Engineer: The site on this Fic family protein from Corynebacterium is mostly helical, with greasy side chains lying among acidic ones. A binder has to cover the nonpolar surface without stranding those charges away from water. Ours is a nanobody, numbered sequentially along the chain rather than by an antibody scheme.

The target: MLRGLPRDEFVSELAEFWGEINVIHPFREGNTRTQTVYFADLTRHAGYNLEPAAFLDAEVRDAFVAARFHSQDTGDNAKLAEVLNRIVR

The starting nanobody: QVQLQESGGGLVQAGGSLRLSCTTSGLTFRTAYLSWFRQAPGEEREFVGAIFGNIDNADYADSVKGRFTISRDNAKNTFYLQMNSLKTEDTAVYYCAALEFRLDSNPRYFRYWGQGTQVTVSS

Modelled complex:
């Protein structure tokens, strides 16, 4: 089936994929812009929207950075999914 | 079927340059994370750098930053590793790899590897 995923499934899968990229090259705080541009494009292809400007909100940005470190340290992407669930439209 | 094939490896003097190519088939670049790894004898495979399929900016391991550059040509389904100021410690088998997100499959992402190309840097 070539239909897009329901939103909640898409967000969970997006978090898993984003977490896998962070494992390949453990990030430092300066890499968010490049990743957000890529993932915004991917999200649009899936039929949803993730505006890179969402990360200009300091609370969102800080939660996202913490979630990325948590994913890298533990392999658990749940915190990343929580942040993405707040900002994927 | 996704396939990745490296080319451009060889023997080069320290301080010299080489350009590796990774030619791909069956891969959708827009949804891919395109990367280079290397493995020296007796060592674990090490990340060298990566580029997203839709962005020109690349990320690099600290050991190669400033000396290596990754680029891509989406029309040719090919991405490159330009290696400058080569050192003997850059001697390794270099692998290209791709991580591709796919909405129409289960699982939703796949990792693919090339077969590797030898780079030997002599003093």
């Amino acid at each position: 089936m070539l239909r897009g995923l329901p939103r909640d499934e898409f967000v969970s899968e997006l978090a898993e994929f984003w977490g896998e990229i962070n494992v390949i090259h453990p990030f430092r705080e300066g890499n968010t812009r490049t990743q957000t541009v890529y993932f915004a494009d991917l999200t649009r292809h899936a039929g949803y929207n993730l505006e890179p400007a969402a990360f200009l909100d300091a609370e969102v940005r800080d939660a996202f950075v913490a979630a990325r470190f948590h994913s890298q340290d533990t392999g658990d992407n749940a915190k990343l999914a929580e942040v993405l669930n707040r900002i994927v439209r | 079927q996704v396939q990745l094939q490296e080319s451009g490896g060889g023997l080069v003097q320290a301080g010299g340059s080489l350009r590796l190519s990774c030619t791909t088939s069956g891969l959708t670049f827009r949804t891919a994370y395109l990367s280079w790894f290397r493995q020296a004898p007796g060592e674990e495979r090490e990340f060298v750098g990566a580029i997203f399929g839709n962005i020109d900016n690349a990320d690099y391991a600290d050991s190669v930053k400033g000396r290596f550059t990754i680029s891509r040509d989406n029309a040719k389904n090919t991405f490159y590793l330009q290696m400058n100021s080569l050192k003997t410690e850059d001697t390794a088998v270099y692998y290209c790899a791709a991580l591709e997100f796919r909405l129409d499959s289960n699982p939703r992402y796949f990792r693919y590897w090339g077969q590797g190309t030898q780079v030997t840097v002599s003093s």

Analyst: Every structure and outcome here is a computed prediction, and none has been tested experimentally. Each variant is compared with the baseline, the best design up to that point.

Engineer: In the binder's CDR3, P107 has no steady contact with the target. Rate P107Y as positive, negative, or null for affinity.

Analyst: Positive, by prediction, so it enters the baseline. The tyrosine rests against target F10 and E13. Its broad ring probably covers nonpolar surface that proline cannot reach, including the carbon stem of the glutamate.

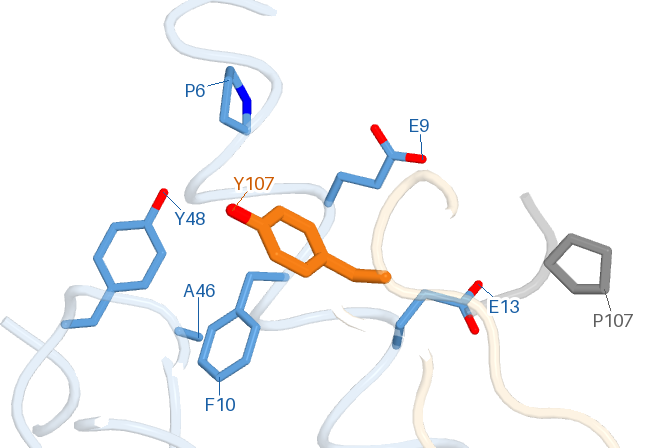
P107Y with the old binder laid onto the new pose, showing the old side chain in gray, the new in orange, and target P6, E9, F10, E13, A46 and Y48 in blue. These views use one predicted model apiece and draw its polar contacts as dashes; the text goes by what most predictions agree on, which may be fewer bonds.

Engineer: I55 in CDR2 touches target T34, V37 and Y38. Briefly: I55L and binding?

Analyst: No real effect is predicted, and the baseline stays. Leucine keeps T34 and Y38 but misses V37. Elsewhere, binder N57 gains a hydrogen bond to target T34, and binder L99 leaves target F17. The two isomers seem to do much the same job.

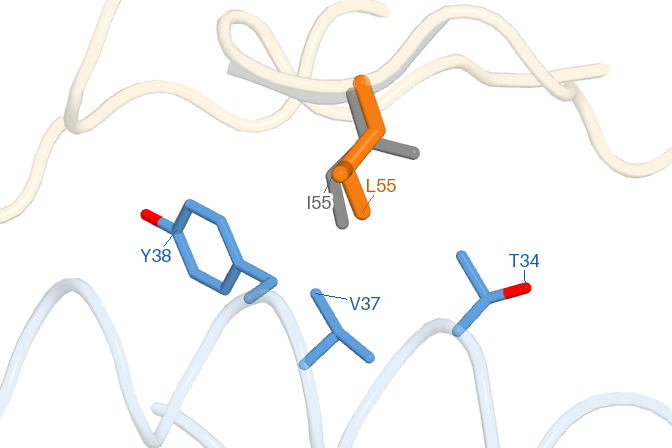
I55L beside target T34, V37 and Y38.

Engineer: R30 in CDR1 forms a salt bridge with target D41, touches H45 and sits near the like charge of R44. D59 in CDR2 hydrogen-bonds to target H25, and R111 in CDR3 pairs with target E20. How would R30S, D59R and R111S together change the interaction?

Analyst: They would be expected to weaken it greatly, and they are dropped. No reliable bound arrangement emerges. Removing two salt bridges is a plausible cause, but it can't be separated from the charge reversal at 59.

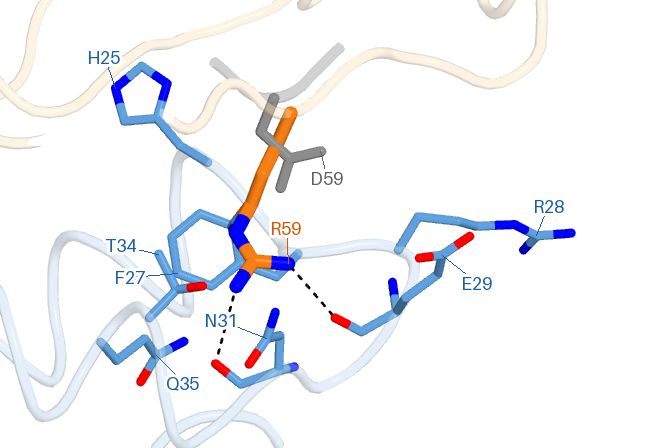
D59R with target H25, F27, R28, E29 and N31.

Engineer: In CDR3, L103 touches target H45 and A46, Y107 covers target F10 and E13, and R108 also meets E13. How do you rate L103F, Y107R and R108M combined?

Analyst: Strongly negative for predicted affinity, so the baseline holds. The nanobody can't be placed with confidence, which leaves no contacts to interpret. Losing the ring at 107 may contribute.

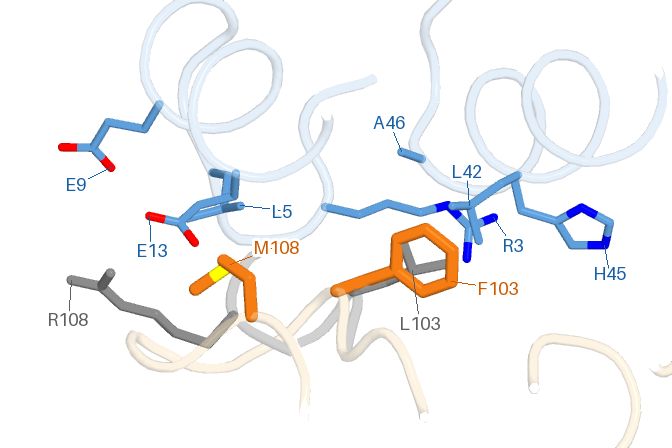
L103F and R108M with target L5, E9, E13, L42, H45 and A46.

Engineer: Y107N alone replaces that ring on target F10 and E13 with a small amide. What does it do to binding?

Analyst: Impairs it, as modelled, so tyrosine stays. Asparagine touches target L5 instead, and binder R30 loses target H45. The amide is probably too short and polar to cover F10.

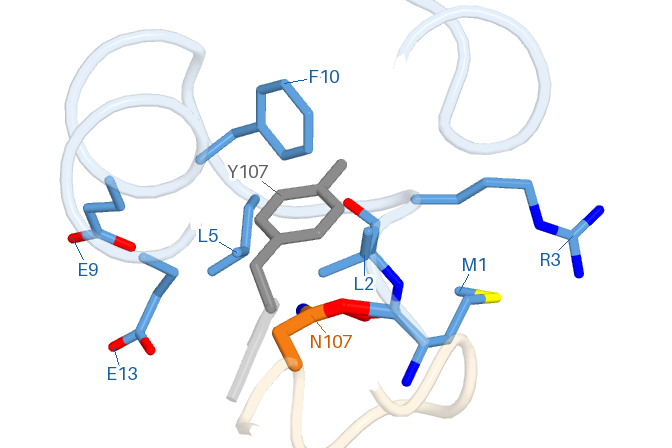
Y107N with target L2, L5, E9, F10 and E13.

Engineer: Binder L103 lies against target H45 and A46. How would L103Y change the interaction?

Analyst: It is predicted to strengthen it, and it joins the baseline. Tyrosine keeps both contacts, adds target L42 and hydrogen-bonds to that residue's backbone, though binder D59 stops leaning on target H25. The likely advantage is a ring for packing, tipped with a hydroxyl that finds a partner.

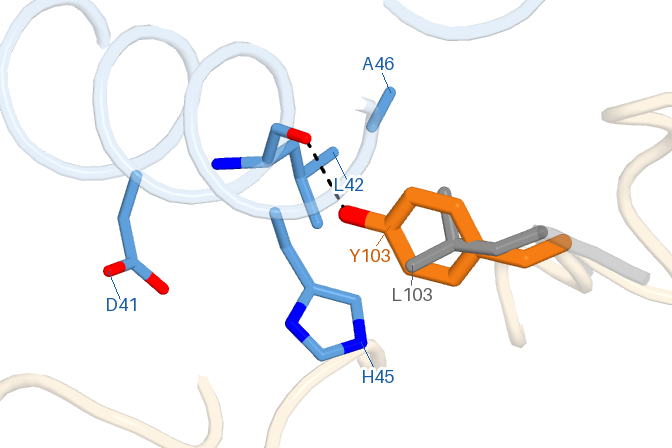
L103Y beside target D41, L42, H45 and A46.

Engineer: On this baseline, binder I55 still meets target T34, V37 and Y38. Is I55L positive, negative, or null here?

Analyst: Null, by prediction, and isoleucine stays. Leucine reaches the same three residues, suggesting that this patch cares little where the side chain branches.

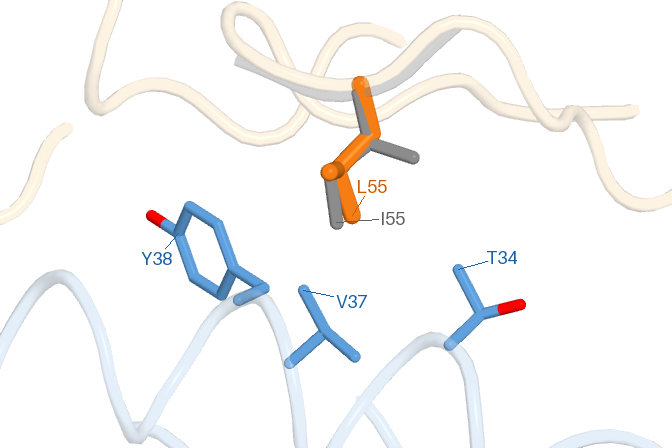
I55L with target T34, V37 and Y38.

Engineer: F101 in CDR3 sits among target F10, L14, F17 and L42. Briefly: F101M and binding?

Analyst: Impairs it severely in the prediction, so phenylalanine is kept. Methionine still reaches L14, F17 and L42 but trades F10 for E13, while binder D59 regains target H25. A thin, flexible chain probably fills this hydrophobic cluster less well than a rigid ring, even with similar neighbours.

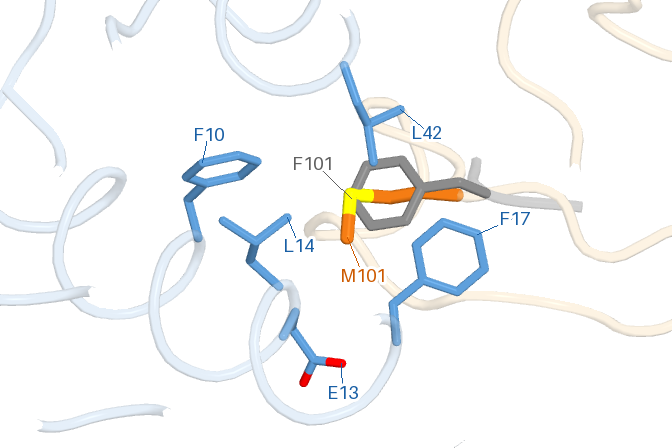
F101M among target F10, E13, L14, F17 and L42.

Engineer: Y33 in CDR1 touches target I21 and I24. In CDR3, Y107 meets target F10 and E13, and Y109 lies across target E16, F17 and E20. How would Y33S, Y107F and Y109I affect the interaction?

Analyst: They would sharply weaken computed binding, and none is kept. Isoleucine retains the old partners, but serine only grazes target I21, H25 and Y38, and phenylalanine has no stable contact. Binder N54 also loses target Y38 and D41. Stripping the ring from 33 may leave a gap, though the blame can't be divided.

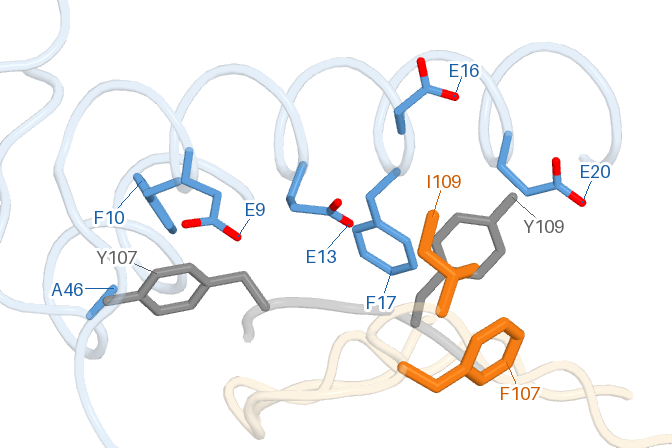
Y109I and Y107F with target F10, E13, E16, F17 and E20.

Engineer: Back to binder F101, amid target F10, L14, F17 and L42. Rate F101T for affinity.

Analyst: Strongly negative, as computed, and the baseline is unchanged. There is no trustworthy pose to inspect. Threonine is presumably too small and polar for a cluster where even methionine falls short.

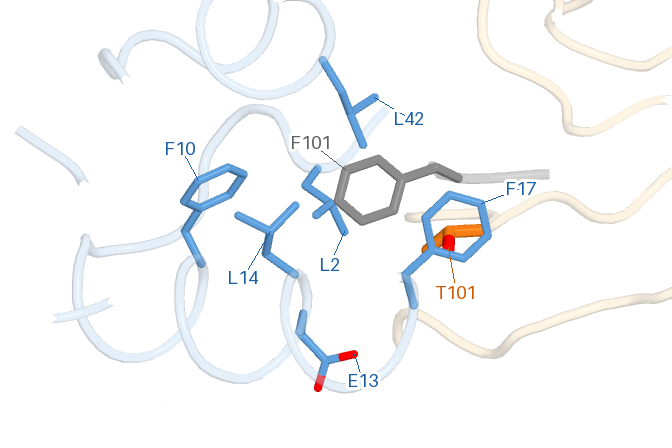
F101T with target F10, L14, F17 and L42.

Engineer: N54 in CDR2 rests on target Y38 and hydrogen-bonds to D41. What does N54V do to binding?

Analyst: Impairs it in the model, so asparagine stays. Valine keeps Y38, and binder D59 picks up target H25, but the bond to D41 is gone. That carboxylate probably prefers a donor to a hydrocarbon neighbour.

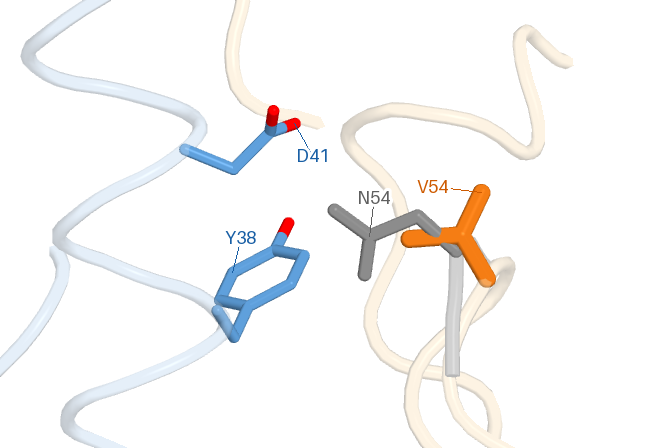
N54V beside target Y38 and D41.

Engineer: Binder R30 pairs with target D41 and hydrogen-bonds to H45, and binder Y33 covers target I21 and I24. F52 in CDR2 meets target I21, T34, Q35 and Y38. How would R30K, Y33F and F52L change things?

Analyst: They are predicted to weaken binding and are left out. Lysine holds no steady contact. Phenylalanine at 33 keeps its partners and adds target F27, which leucine also reaches while giving up I21 and Q35. Binder I55 and F101 lose some packing too. The missing salt bridge and the smaller side chain at 52 are both plausible causes.

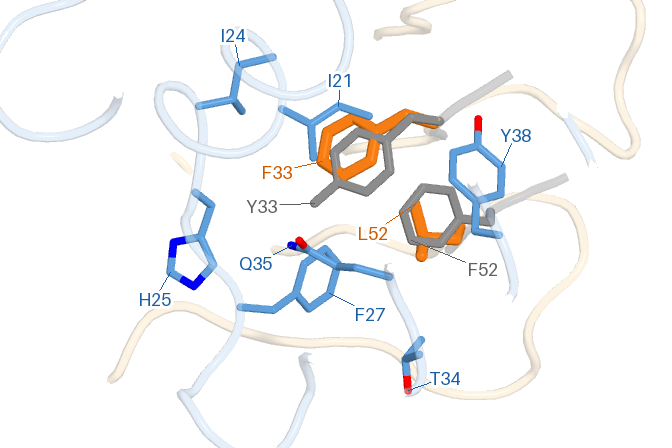
F52L and Y33F with target I21, I24, F27, T34, Q35 and Y38.

Engineer: T31 in CDR1 touches target L42 and bonds through its backbone to target Y38. Binder I55 meets target T34, V37 and Y38, and N106 in CDR3 just brushes target E13. Rate T31H, I55L and N106G together.

Analyst: Positive for predicted affinity, and all three enter the baseline. Histidine keeps threonine's contacts and extends to target H45, leucine keeps the same partners, and glycine has no lasting contact. Binder A32 gains a backbone hydrogen bond to target Y38, and binder Y107 reaches target E9. Since I55L alone is neutral, histidine's reach or glycine's flexibility may explain the gain, but neither is isolated.

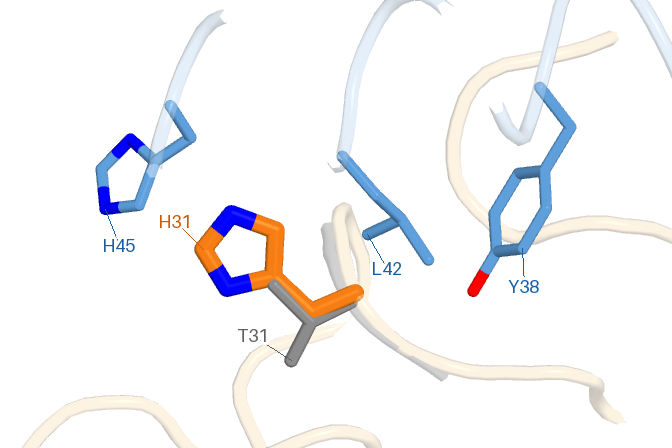
T31H beside target Y38, L42 and H45.

Engineer: Binder Y109 lies across target E16, F17 and E20, with a backbone hydrogen bond to E13. Briefly: Y109F and binding?

Analyst: No appreciable effect is expected, so tyrosine remains. Phenylalanine preserves all of that and also presses against E13. The ring appears to matter more than its hydroxyl.

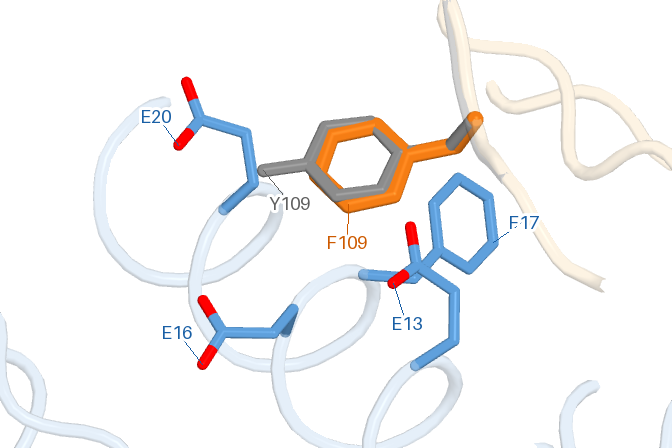
Y109F with target E13, E16, F17 and E20.

Engineer: Binder Y107 now touches target E9, F10, E13 and A46. How would Y107L change the interaction?

Analyst: It would greatly weaken modelled binding, and it isn't kept. Leucine only skims E13, and the backbone hydrogen bonds from binder A32 and Y109 disappear. Greasiness alone apparently can't replace tyrosine's length and flat face.

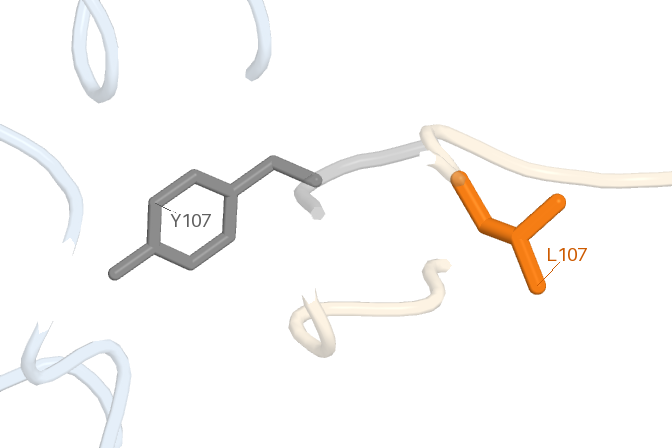
Y107L, with the old binder laid onto the new pose.

Engineer: Binder F101 contacts target F10, E13, L14, F17 and L42, binder Y103 meets target L42, H45 and A46, and Y107 covers the patch around target F10. Rate F101P, Y103H and Y107R combined.

Analyst: Strongly negative in the prediction, so the baseline stands. The nanobody shifts. Proline touches target L2, F17 and L42 and makes a backbone bond with M1, histidine moves to target E13, and arginine scarcely reaches target E20. Replacing three large rings at once probably unseats CDR3.

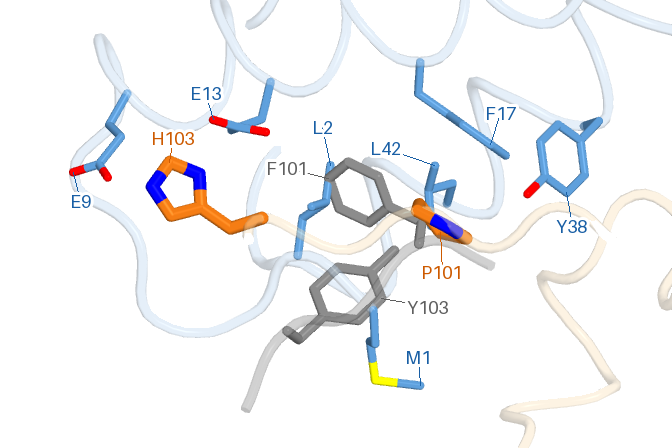
F101P and Y103H with target M1, L2, E13, F17 and L42.

Engineer: Binder Y109 spans target E16, F17 and E20, its backbone bonded to E13. What does Y109R do to binding?

Analyst: Impairs it badly, by prediction, and tyrosine stays. Arginine forms salt bridges with E13 and E20 and still touches E16 and F17, but the backbone bond to E13 goes, as does binder A32's to target Y38. The new charge pairs probably can't repay the cost of shedding water and losing the ring against F17.

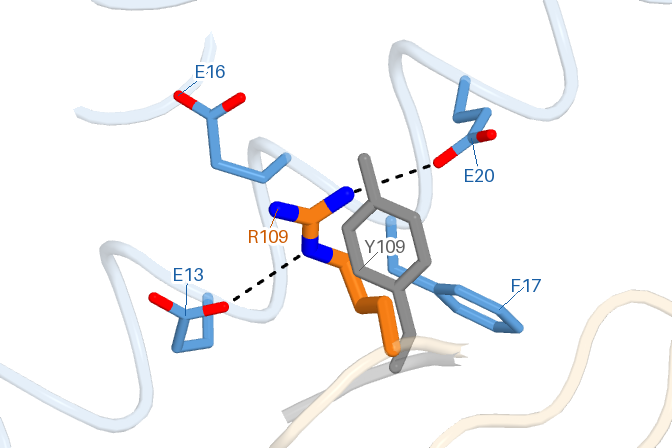
Y109R beside target E13, E16, F17 and E20.

Engineer: Which design comes out best overall?

Analyst: The one carrying T31H, I55L, L103Y, N106G and P107Y. It is predicted to bind far better than the start, with a confidently modelled interface.

Its sequence: QVQLQESGGGLVQAGGSLRLSCTTSGLTFRHAYLSWFRQAPGEEREFVGAIFGNLDNADYADSVKGRFTISRDNAKNTFYLQMNSLKTEDTAVYYCAALEFRYDSGYRYFRYWGQGTQVTVSS

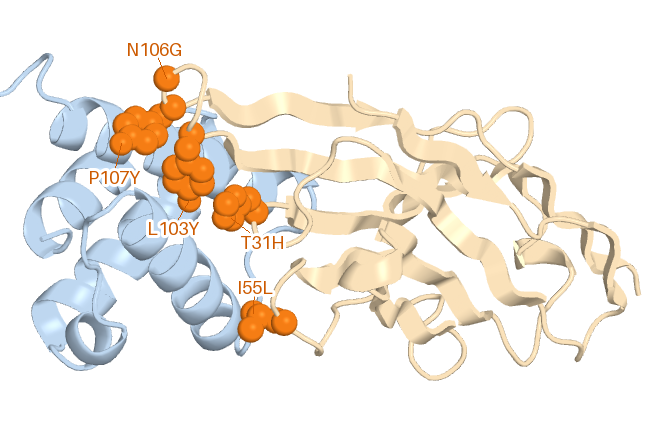
The whole final complex, with the target pale blue, the binder pale orange and the side chains that differ from the start as orange spheres.

Engineer: So what does this target want from a binder?

Analyst: The predictions favor aromatic rings in CDR3: phenylalanine at 101 in the hydrophobic cluster, tyrosine at 103 bonding to the backbone of target L42, tyrosine at 107 over target F10, and tyrosine or phenylalanine at 109 against target F17. In CDR2, they favor a hydrogen-bond donor at 54 for target D41 and accept isoleucine or leucine at 55.

Support for binder H31 and G106, the rings at 33 and 52, and the salt bridges from R30 and R111 is less direct, since those positions change only in groups. The predictions argue against trading the CDR3 rings for smaller, aliphatic or charged side chains, even where nearby glutamates offer a salt bridge.